# A minibinder on the strand edge of phosphoglycerate mutase

The surface this binder covers is an exposed strand of the target, with a helix on one side and a largely hydrophobic helical patch on the other. The target is 2,3-bisphosphoglycerate-dependent phosphoglycerate mutase from Sutterellaceae, possibly just one domain of it. All structures and binding effects described here are computed, and none has been measured.

Target sequence: VGFSCLTFSYAVQAEEAAYKLILLRHGESQWNLEKRFTGWSDIDLTDKGRAGALKAGELLKKEGVAIDEVHTSKLKRAIETAQLAQKGMSAEWLPMSKYWRLNERCYGDLEGKKRADVAKEFGDDQVKVWRRSFDVPPPALSVEDPRSPVKDPRYSDLDPRVIPAGESLKPEFGRIYQIKKLSVL

Starting binder, 67 residues: GISPREIQRMLPDNVRILIIEVRPYSPTRVTIRITAFDKDGKPYIQDGIILKEQIPEVIRNAIEKLQ

Modelled complex:
């Protein structure tokens, strides 16, 4: 739960503006299969995940769903899911924008760990707090940790201070509201 | 309001696609249609004419019904 690709269209009709939002969940990733906290770790889709993304695009085409623009995170599982959905829709020509603000929640020091192992070490209640709490972030990830995104070139234009070391729900929701095209609801 | 991320977190795991269509109806009202597709492609559709300020509540209620 919670690992998703965001894809939407925005249509303006001649007489009045309409709004259409399409949320597309990213396909299965390797760490979904292994039941690991993923977050900002840049994990590939499985073959099943890629097939599912293509089928989602084919369904959208079959249902006659029109889109104008594609918006994804900077994470490859979301980007590839959107690309495959566009292929299924025969809509590869549509523009895609990639936003770090759409990245999934950063799980900090939990990233890469199996949920079962974390539950064994800290207890089910603590894991529930980290997964569901608006204000309680997971344990922080050191900027020196090889998993840290601070030196990742995809974020090189960002002030390092905005790169999270772990997020509760509050900062994650906050950064998404800063994307003008997604703030119409 | 309601953000796309909040909507995404409320969705059941078996829902692959959610489509929210909002169209002006009057100065105070919109038409809204919410379509969900599960992993098998089965659709779940809810629609209506609502007040603009009701949009977040209607979306939350529609997603709750998918549970």
């Amino acid at each position: 739960v919670g690992f998703s690709c965001l894809t939407f269209s925005y249509a303006v009709q001649a007489e009045e503006a309409a709004y259409k939002l399409i949320l597309l969940r990213h396909g299965e990733s390797q760490w979904n299969l292994e039941k690991r906290f993923t977050g900002w770790s840049d994990i590939d889709l499985t073959d099943k995940g890629r097939a599912g993304a293509l089928k989602a695009g084919e369904l959208l085409k079959k249902e006659g769903v029109a889109i104008d623009e594609v918006h994804t995170s900077k994470l490859k599982r979301a980007i590839e899911t959107a690309q495959l959905a566009q292929k299924g829709m025969s809509a590869e020509w549509l523009p895609m924008s990639k936003y770090w603000r759409l990245n999934e929640r950063c799980y900090g020091d939990l990233e890469g760990k199996k949920r079962a192992d974390v539950a064994k070490e800290f207890g089910d209640d603590q894991v529930k707090v980290w997964r569901r709490s608006f204000d309680v972030p997971p344990p922080a990830l050191s900027v020196e940790d090889p998993r840290s995104p601070v030196k990742d070139p995809r974020y090189s234009d960002l002030d390092p201070r905005v790169i999270p070391a772990g997020e509760s729900l509050k900062p994650e929701f906050g950064r998404i509201y800063q994307i003008k095209k997604l703030s119409v609801l | 309001g309601i953000s796309p991320r909040e909507i995404q977190r409320m969705l059941p795991d078996n829902v692959r696609i959610l489509i929210i269509e909002v169209r002006p109806y009057s100065p105070t009202r919109v038409t809204i249609r919410i379509t969900a597709f599960d992993k098998d492609g089965k659709p779940y559709i809810q629609d209506g004419i609502i007040l603009k300020e009701q949009i977040p509540e209607v979306i939350r209620n529609a997603i709750e019904k998918l549970q």

At the start, the binder's first strand pairs with target residues Y19 to R25 through backbone hydrogen bonds, and its first helix lies against target E172, F173 and Y177. Every substitution is in the binder. Each mutant is built on the reference, the best design so far, and compared with it.

## The first strand and nearby residues

What does R9H+I17K+R23M do to the starting design?

It brings a large predicted loss and is set aside. Binder R9 packs on target L169 and F173 and forms a salt bridge with E172, whereas histidine holds no steady contact. Binder K17 gives up isoleucine's packing on target A56 and L60 for contact with L24 and a salt bridge to E63. Binder M23 still meets target A18. The pose shifts, and the new salt bridge may be poor compensation for the packing lost.

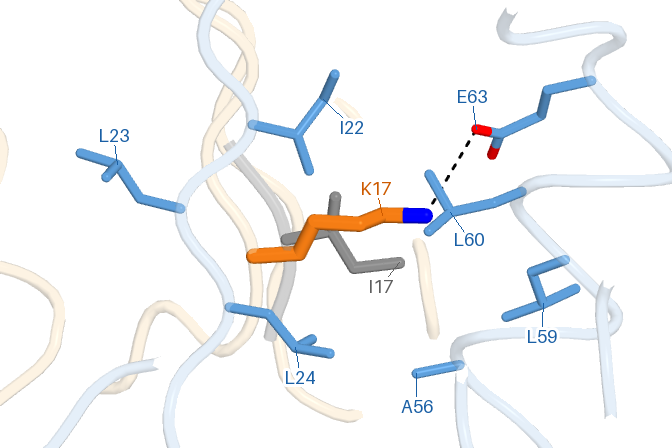
I17K near target L24, A56, L60 and E63, with the old side chain in gray, the new one in orange and target residues in blue. Only one of the repeated predictions is pictured each time, with dashes for its possible hydrogen bonds; the discussion ignores those that don't recur across predictions.

How does I7F+R16E+L18I compare?

This mutant ranks higher and becomes the reference. Binder E16 and I18 keep their backbone bonds to target R25 and L23, though position 16 loses its contacts with G52 and A56, and F7 lacks the old packing on L23. The pose shifts: the first helix gives up contacts, while P56, I59 and R60 of the binder's second helix reach target Y177, L21 and F173. That rearrangement may explain the predicted gain, but no single substitution can be credited.

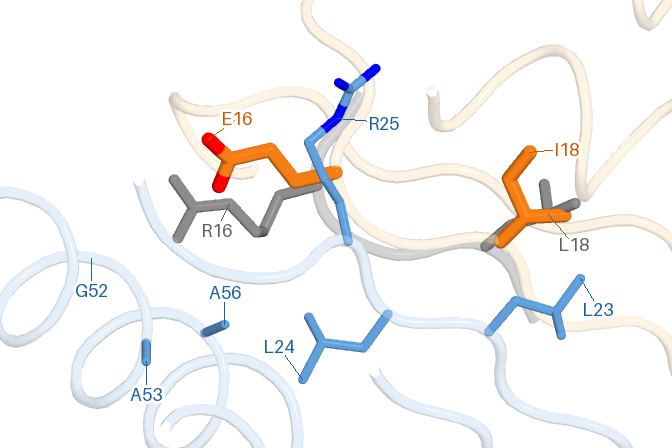
R16E and L18I beside target L23, L24, R25 and A56.

What happens with D13E+V15E, in the loop before the strand?

The pair is computed to be unfavorable and is not kept. Both original residues only graze target R25. Binder E13 has no lasting contact, and E15 gains a hydrogen bond to R25 through its backbone. These small changes do not explain the result.

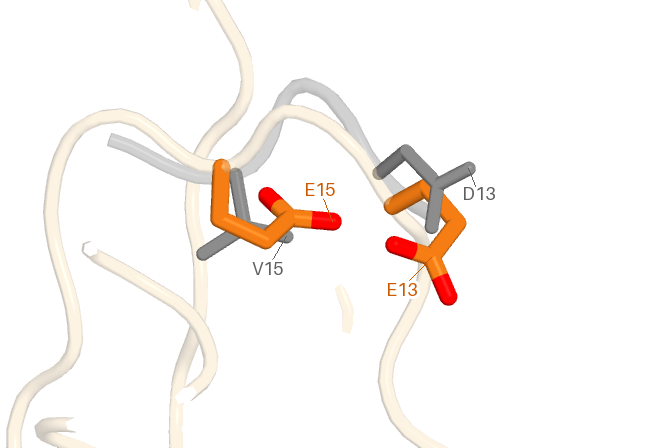
D13E and V15E, with no target residue close enough to be drawn.

Where does E16V+I20V+F37A rank?

It ranks far lower, so the reference stands. Both valines preserve the strand pairing, and binder V16 adds packing on target R25. Alanine at 37, on the binder's second strand, loses the ring's contact with target L59 and E63. The pose moves, and binder I55 and I59 leave target L185. Intact backbone bonds seem insufficient when the packing around them changes.

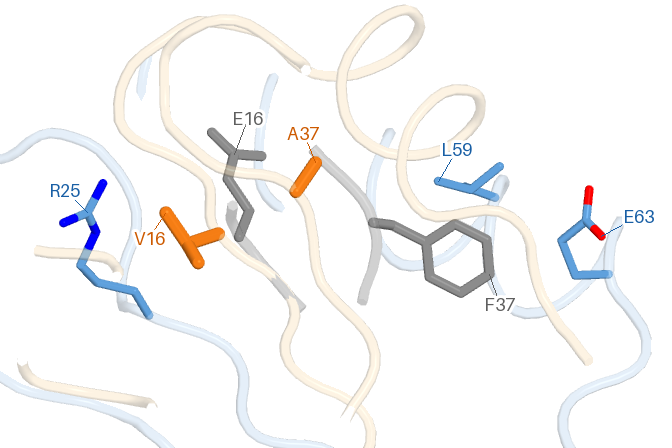
E16V and F37A with target R25, L59 and E63.

## The second helix and the sheet

What is the effect of I19A+E21D+L66D?

The predicted loss is large, and the mutant is dropped. In the reference, binder I19 packs on target K20 and I22, E21 on K20, and L66 on L23 and R25. The mutant cannot be placed on the target with confidence, so its contacts are unknown. Shortening two strand side chains while putting a charge beside a target leucine plausibly removes too much nonpolar contact.

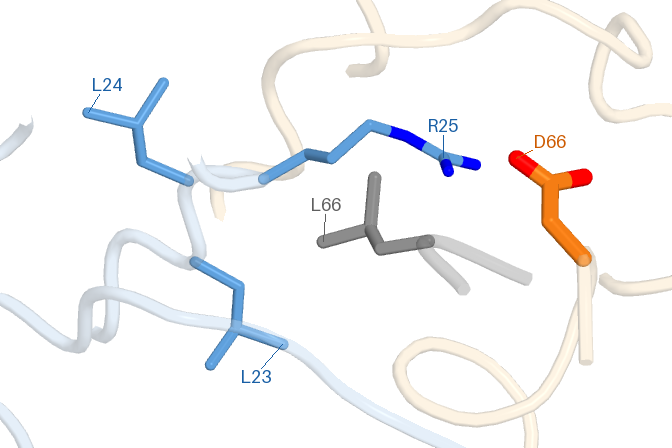
L66D, laid onto the earlier design's pose, near target L23, L24 and R25.

How does K39E+P56R fare?

It yields a predicted gain and takes over as the reference. Binder R56 packs on target Y177 as proline did, and although its backbone bond to Y177 goes, the long side chain donates a hydrogen bond to the backbone of L185. Binder E39 just brushes target K55, where lysine had no steady contact. Binder V22 and P24 also gain packing on target Y19 and A18. Arginine's reach and glutamate's complementary charge could each help, but they are not tested apart.

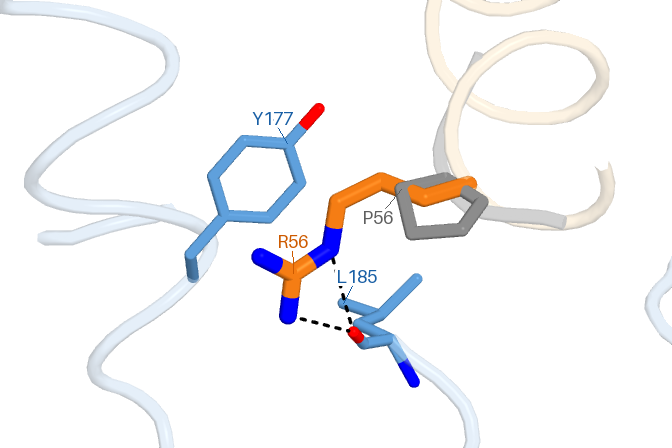
P56R with target Y177 and L185.

What comes of V22M+R60P+I63V?

The combination is computed to be strongly unfavorable and is discarded. Binder M22 keeps its backbone pairing with target Y19, but its side chain moves from Y19 to L185. Binder P60 and V63 still touch target F173, and P60 adds Y177, while binder E64 loses F173. Proline cannot donate a backbone hydrogen bond, so it may distort the helix even with most contacts retained.

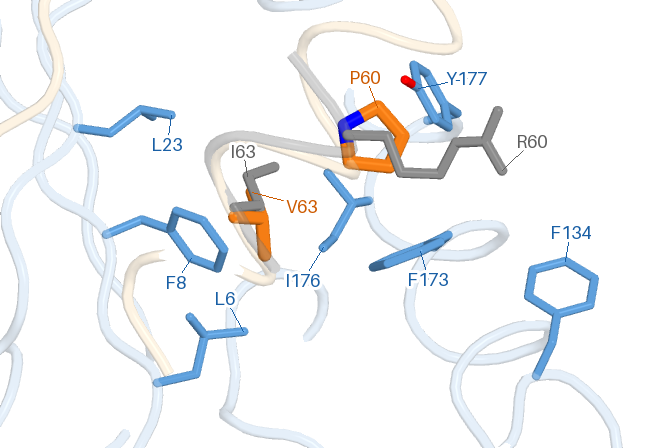
R60P and I63V near target F173, I176 and Y177.

What about P12G+F37Y+Y44S?

This mutant ranks lower and is not carried forward. Binder Y37 packs on target L59 and E63 just as phenylalanine does, and positions 12 and 44 have no steady target contact before or after. Binder D13 loses its backbone bond to target R25. The contacts offer little explanation, though a flexible glycine or a lost aromatic ring might loosen the binder's own fold.

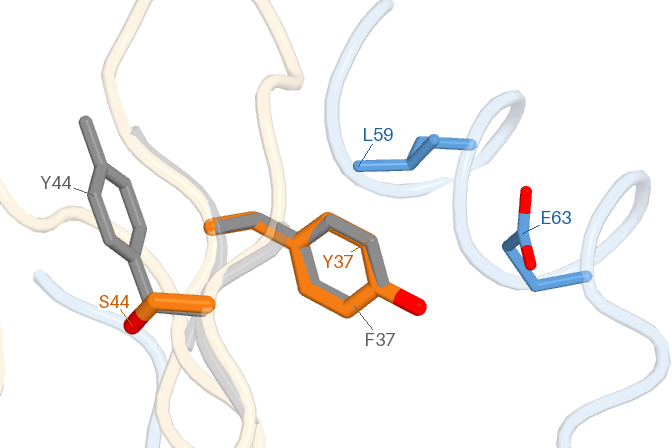
F37Y and Y44S, with target L59 and E63.

How does the second helix respond to I59T+E64L+L66M?

The predicted standing is about the same, and the reference is retained. Binder T59 keeps target L185 but loses L21, while L64 adds target L169 to the contact with F173. Binder M66 preserves leucine's contacts with target L23 and R25 and also reaches L24. Flexible, nonpolar methionine appears to be a workable replacement, although gains and losses could be cancelling.

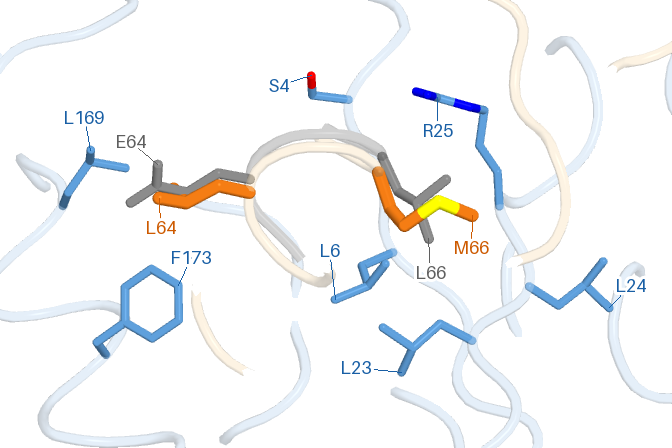
E64L and L66M near target L23, L24, R25, L169 and F173.

What does F37N+I63F change?

The result is a predicted loss, leaving the reference in place. Binder F63 adds target F3 and L23 to isoleucine's contact with F173, but N37 no longer holds L59 or E63. As with the earlier alanine, removing the ring leaves that target helix less covered. This may outweigh the new packing, or the bulk at 63 may itself be a poor fit.

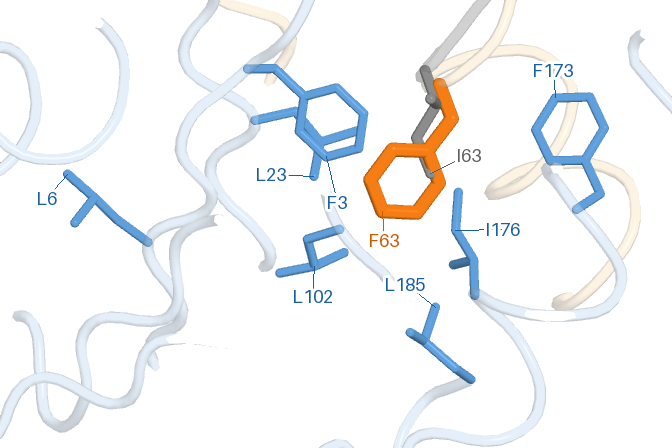
I63F among target F3, L23, F173 and L185.

## Around target L23 and R25

Where does D13H+L66E land?

It ranks far lower and is abandoned. Binder H13 loses the backbone bond to target R25, and E66 scarcely meets L23 or R25, where leucine packs on both. The backbone bonds from binder V15 and K65 to R25 also disappear. An acid might seem a natural partner for arginine, but this site appears to prefer nonpolar contact, in line with the earlier L66D mutant.

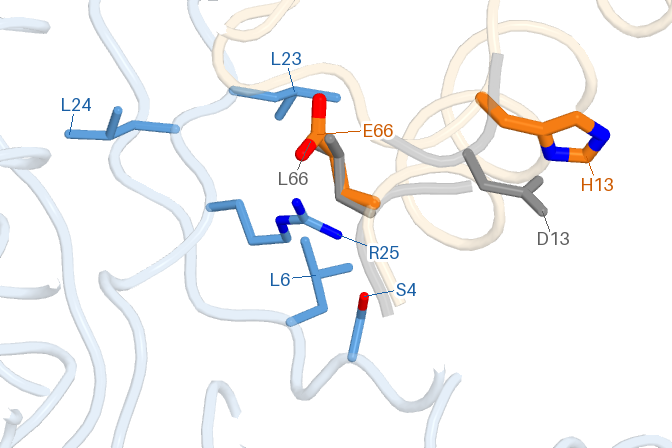
D13H and L66E, with target L23, L24 and R25.

What follows from I63L+L66Y?

A large predicted loss follows, and neither substitution is kept. Binder L63 adds target F3 and L23 to its contact with F173. Binder Y66 keeps packing on target L23 and R25, adds F3, and trades the hydrogen bond to R25 for bonds to the V1 and L23 backbone. Meanwhile binder D13, I17 and I19 lose contact with target R25, L24 and K20, respectively. The new packing may come at the expense of the strand's fit.

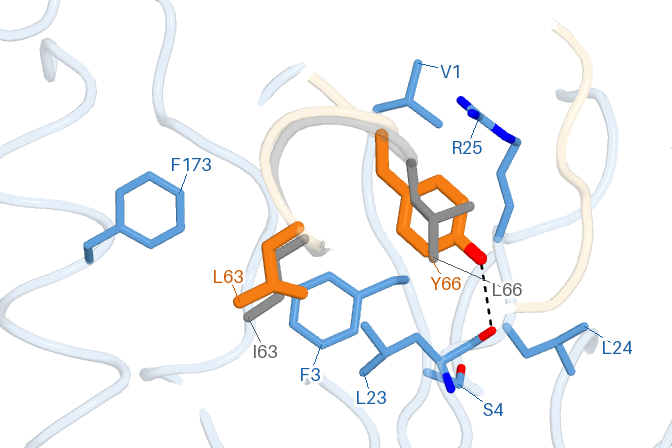
I63L and L66Y near target V1, F3, L23, R25 and F173.

How is E16Q+I20P+L66F predicted to behave?

It is computed to be very unfavorable, so the reference stays. Binder Q16 and P20 lose their backbone pairing with target R25 and L21, and F66 keeps its backbone bond to R25 but none of leucine's packing. The pose shifts, and binder V22 also unpairs from target Y19. Proline is a likely contributor, since it lacks the amide hydrogen used in strand pairing.

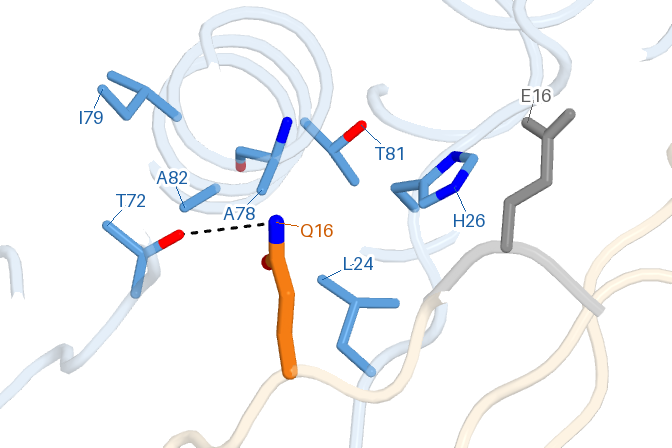
E16Q, with the old binder laid onto the new pose, near target L24, H26, A78 and I79.

## Side chains along the paired strand

What does V15Q+I19Y+V22S do?

The mutant ranks much lower and is left behind. Binder Y19 keeps isoleucine's contacts with target K20 and I22 and adds V65, but Q15 loses the backbone bond to target R25. Binder S22 stays paired with target Y19 without packing on it, and the salt bridge from binder K52 to target E16 goes. Serine, like methionine before it, may lack valine's fit against the tyrosine.

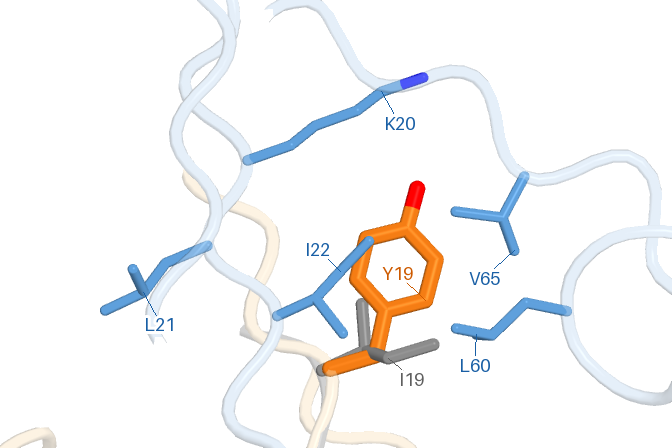
I19Y beside target K20, I22 and V65.

What is the outcome for R23A+A62V?

It is a predicted loss, and the reference is unchanged. Binder R23 packs on target A18, which alanine hardly reaches, and position 62 only skims target L23 with either residue. Binder D13, I17 and I19 each lose a contact too. Arginine's long nonpolar stem may help seat the strand, though the valine could also be responsible.

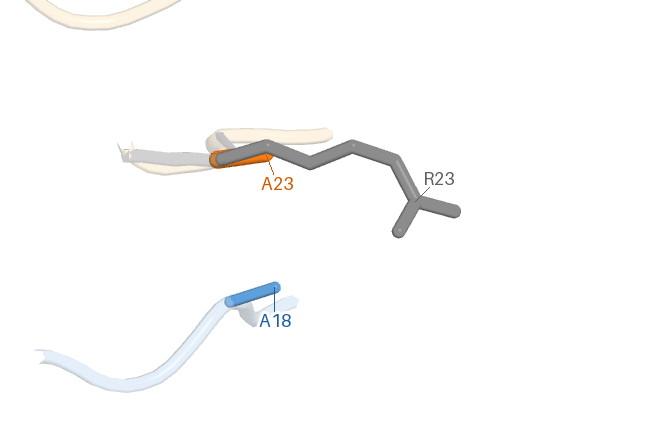
R23A next to target A18.

How does I20F+E64M rank?

It comes out roughly level and is not adopted. Binder F20 keeps the backbone pairing with target L21 and adds packing on L21 and L23. Binder M64, like leucine earlier, reaches target L169 as well as F173. Both side chains seem to be accommodated, but their extra contacts bring no clear predicted gain.

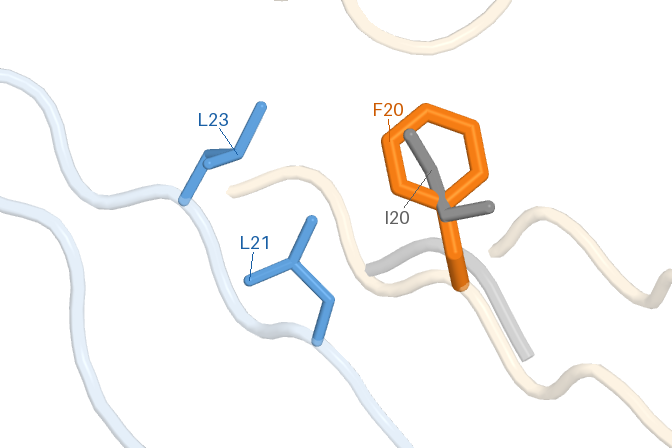
I20F against target L21 and L23.

## The interface as a whole

The best design carries I7F+R16E+L18I+K39E+P56R. It ranks far higher than the start, and its interface is predicted with confidence.

Final binder: GISPREFQRMLPDNVEIIIIEVRPYSPTRVTIRITAFDEDGKPYIQDGIILKEQIREVIRNAIEKLQ

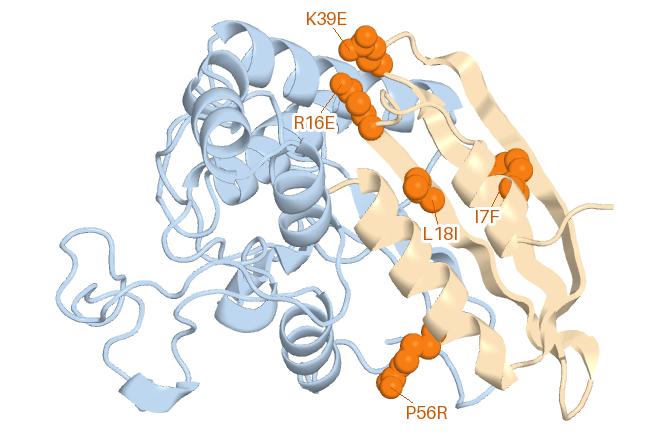
The final complex, with the target in pale blue, the binder in pale orange and side chains that differ from the start as orange spheres.

What does this target want from a binder?

The predictions favor an unbroken strand in which binder positions 16, 18, 20 and 22 pair with the backbone of target R25, L23, L21 and Y19. Branched nonpolar side chains suit its packing: binder I17 on target L24, A56 and L60, I19 on K20 and I22, and V22 on Y19. An aromatic ring at binder 37 covers target L59 and E63.

On the second helix, the predictions favor a long hydrogen-bond donor at 56, reaching past target Y177 to the L185 backbone, along with R60 and I63 against target F173. Position 66 suits leucine or methionine against target L23 and R25, while 64 tolerates glutamate, leucine or methionine.

Since substitutions are always tested in groups, the cautions are inferences. The predictions disfavor proline at 20 or 60, acids or aromatic rings at 66, lysine at 17, small side chains at 37, and added contacts that cost the paired strand its fit.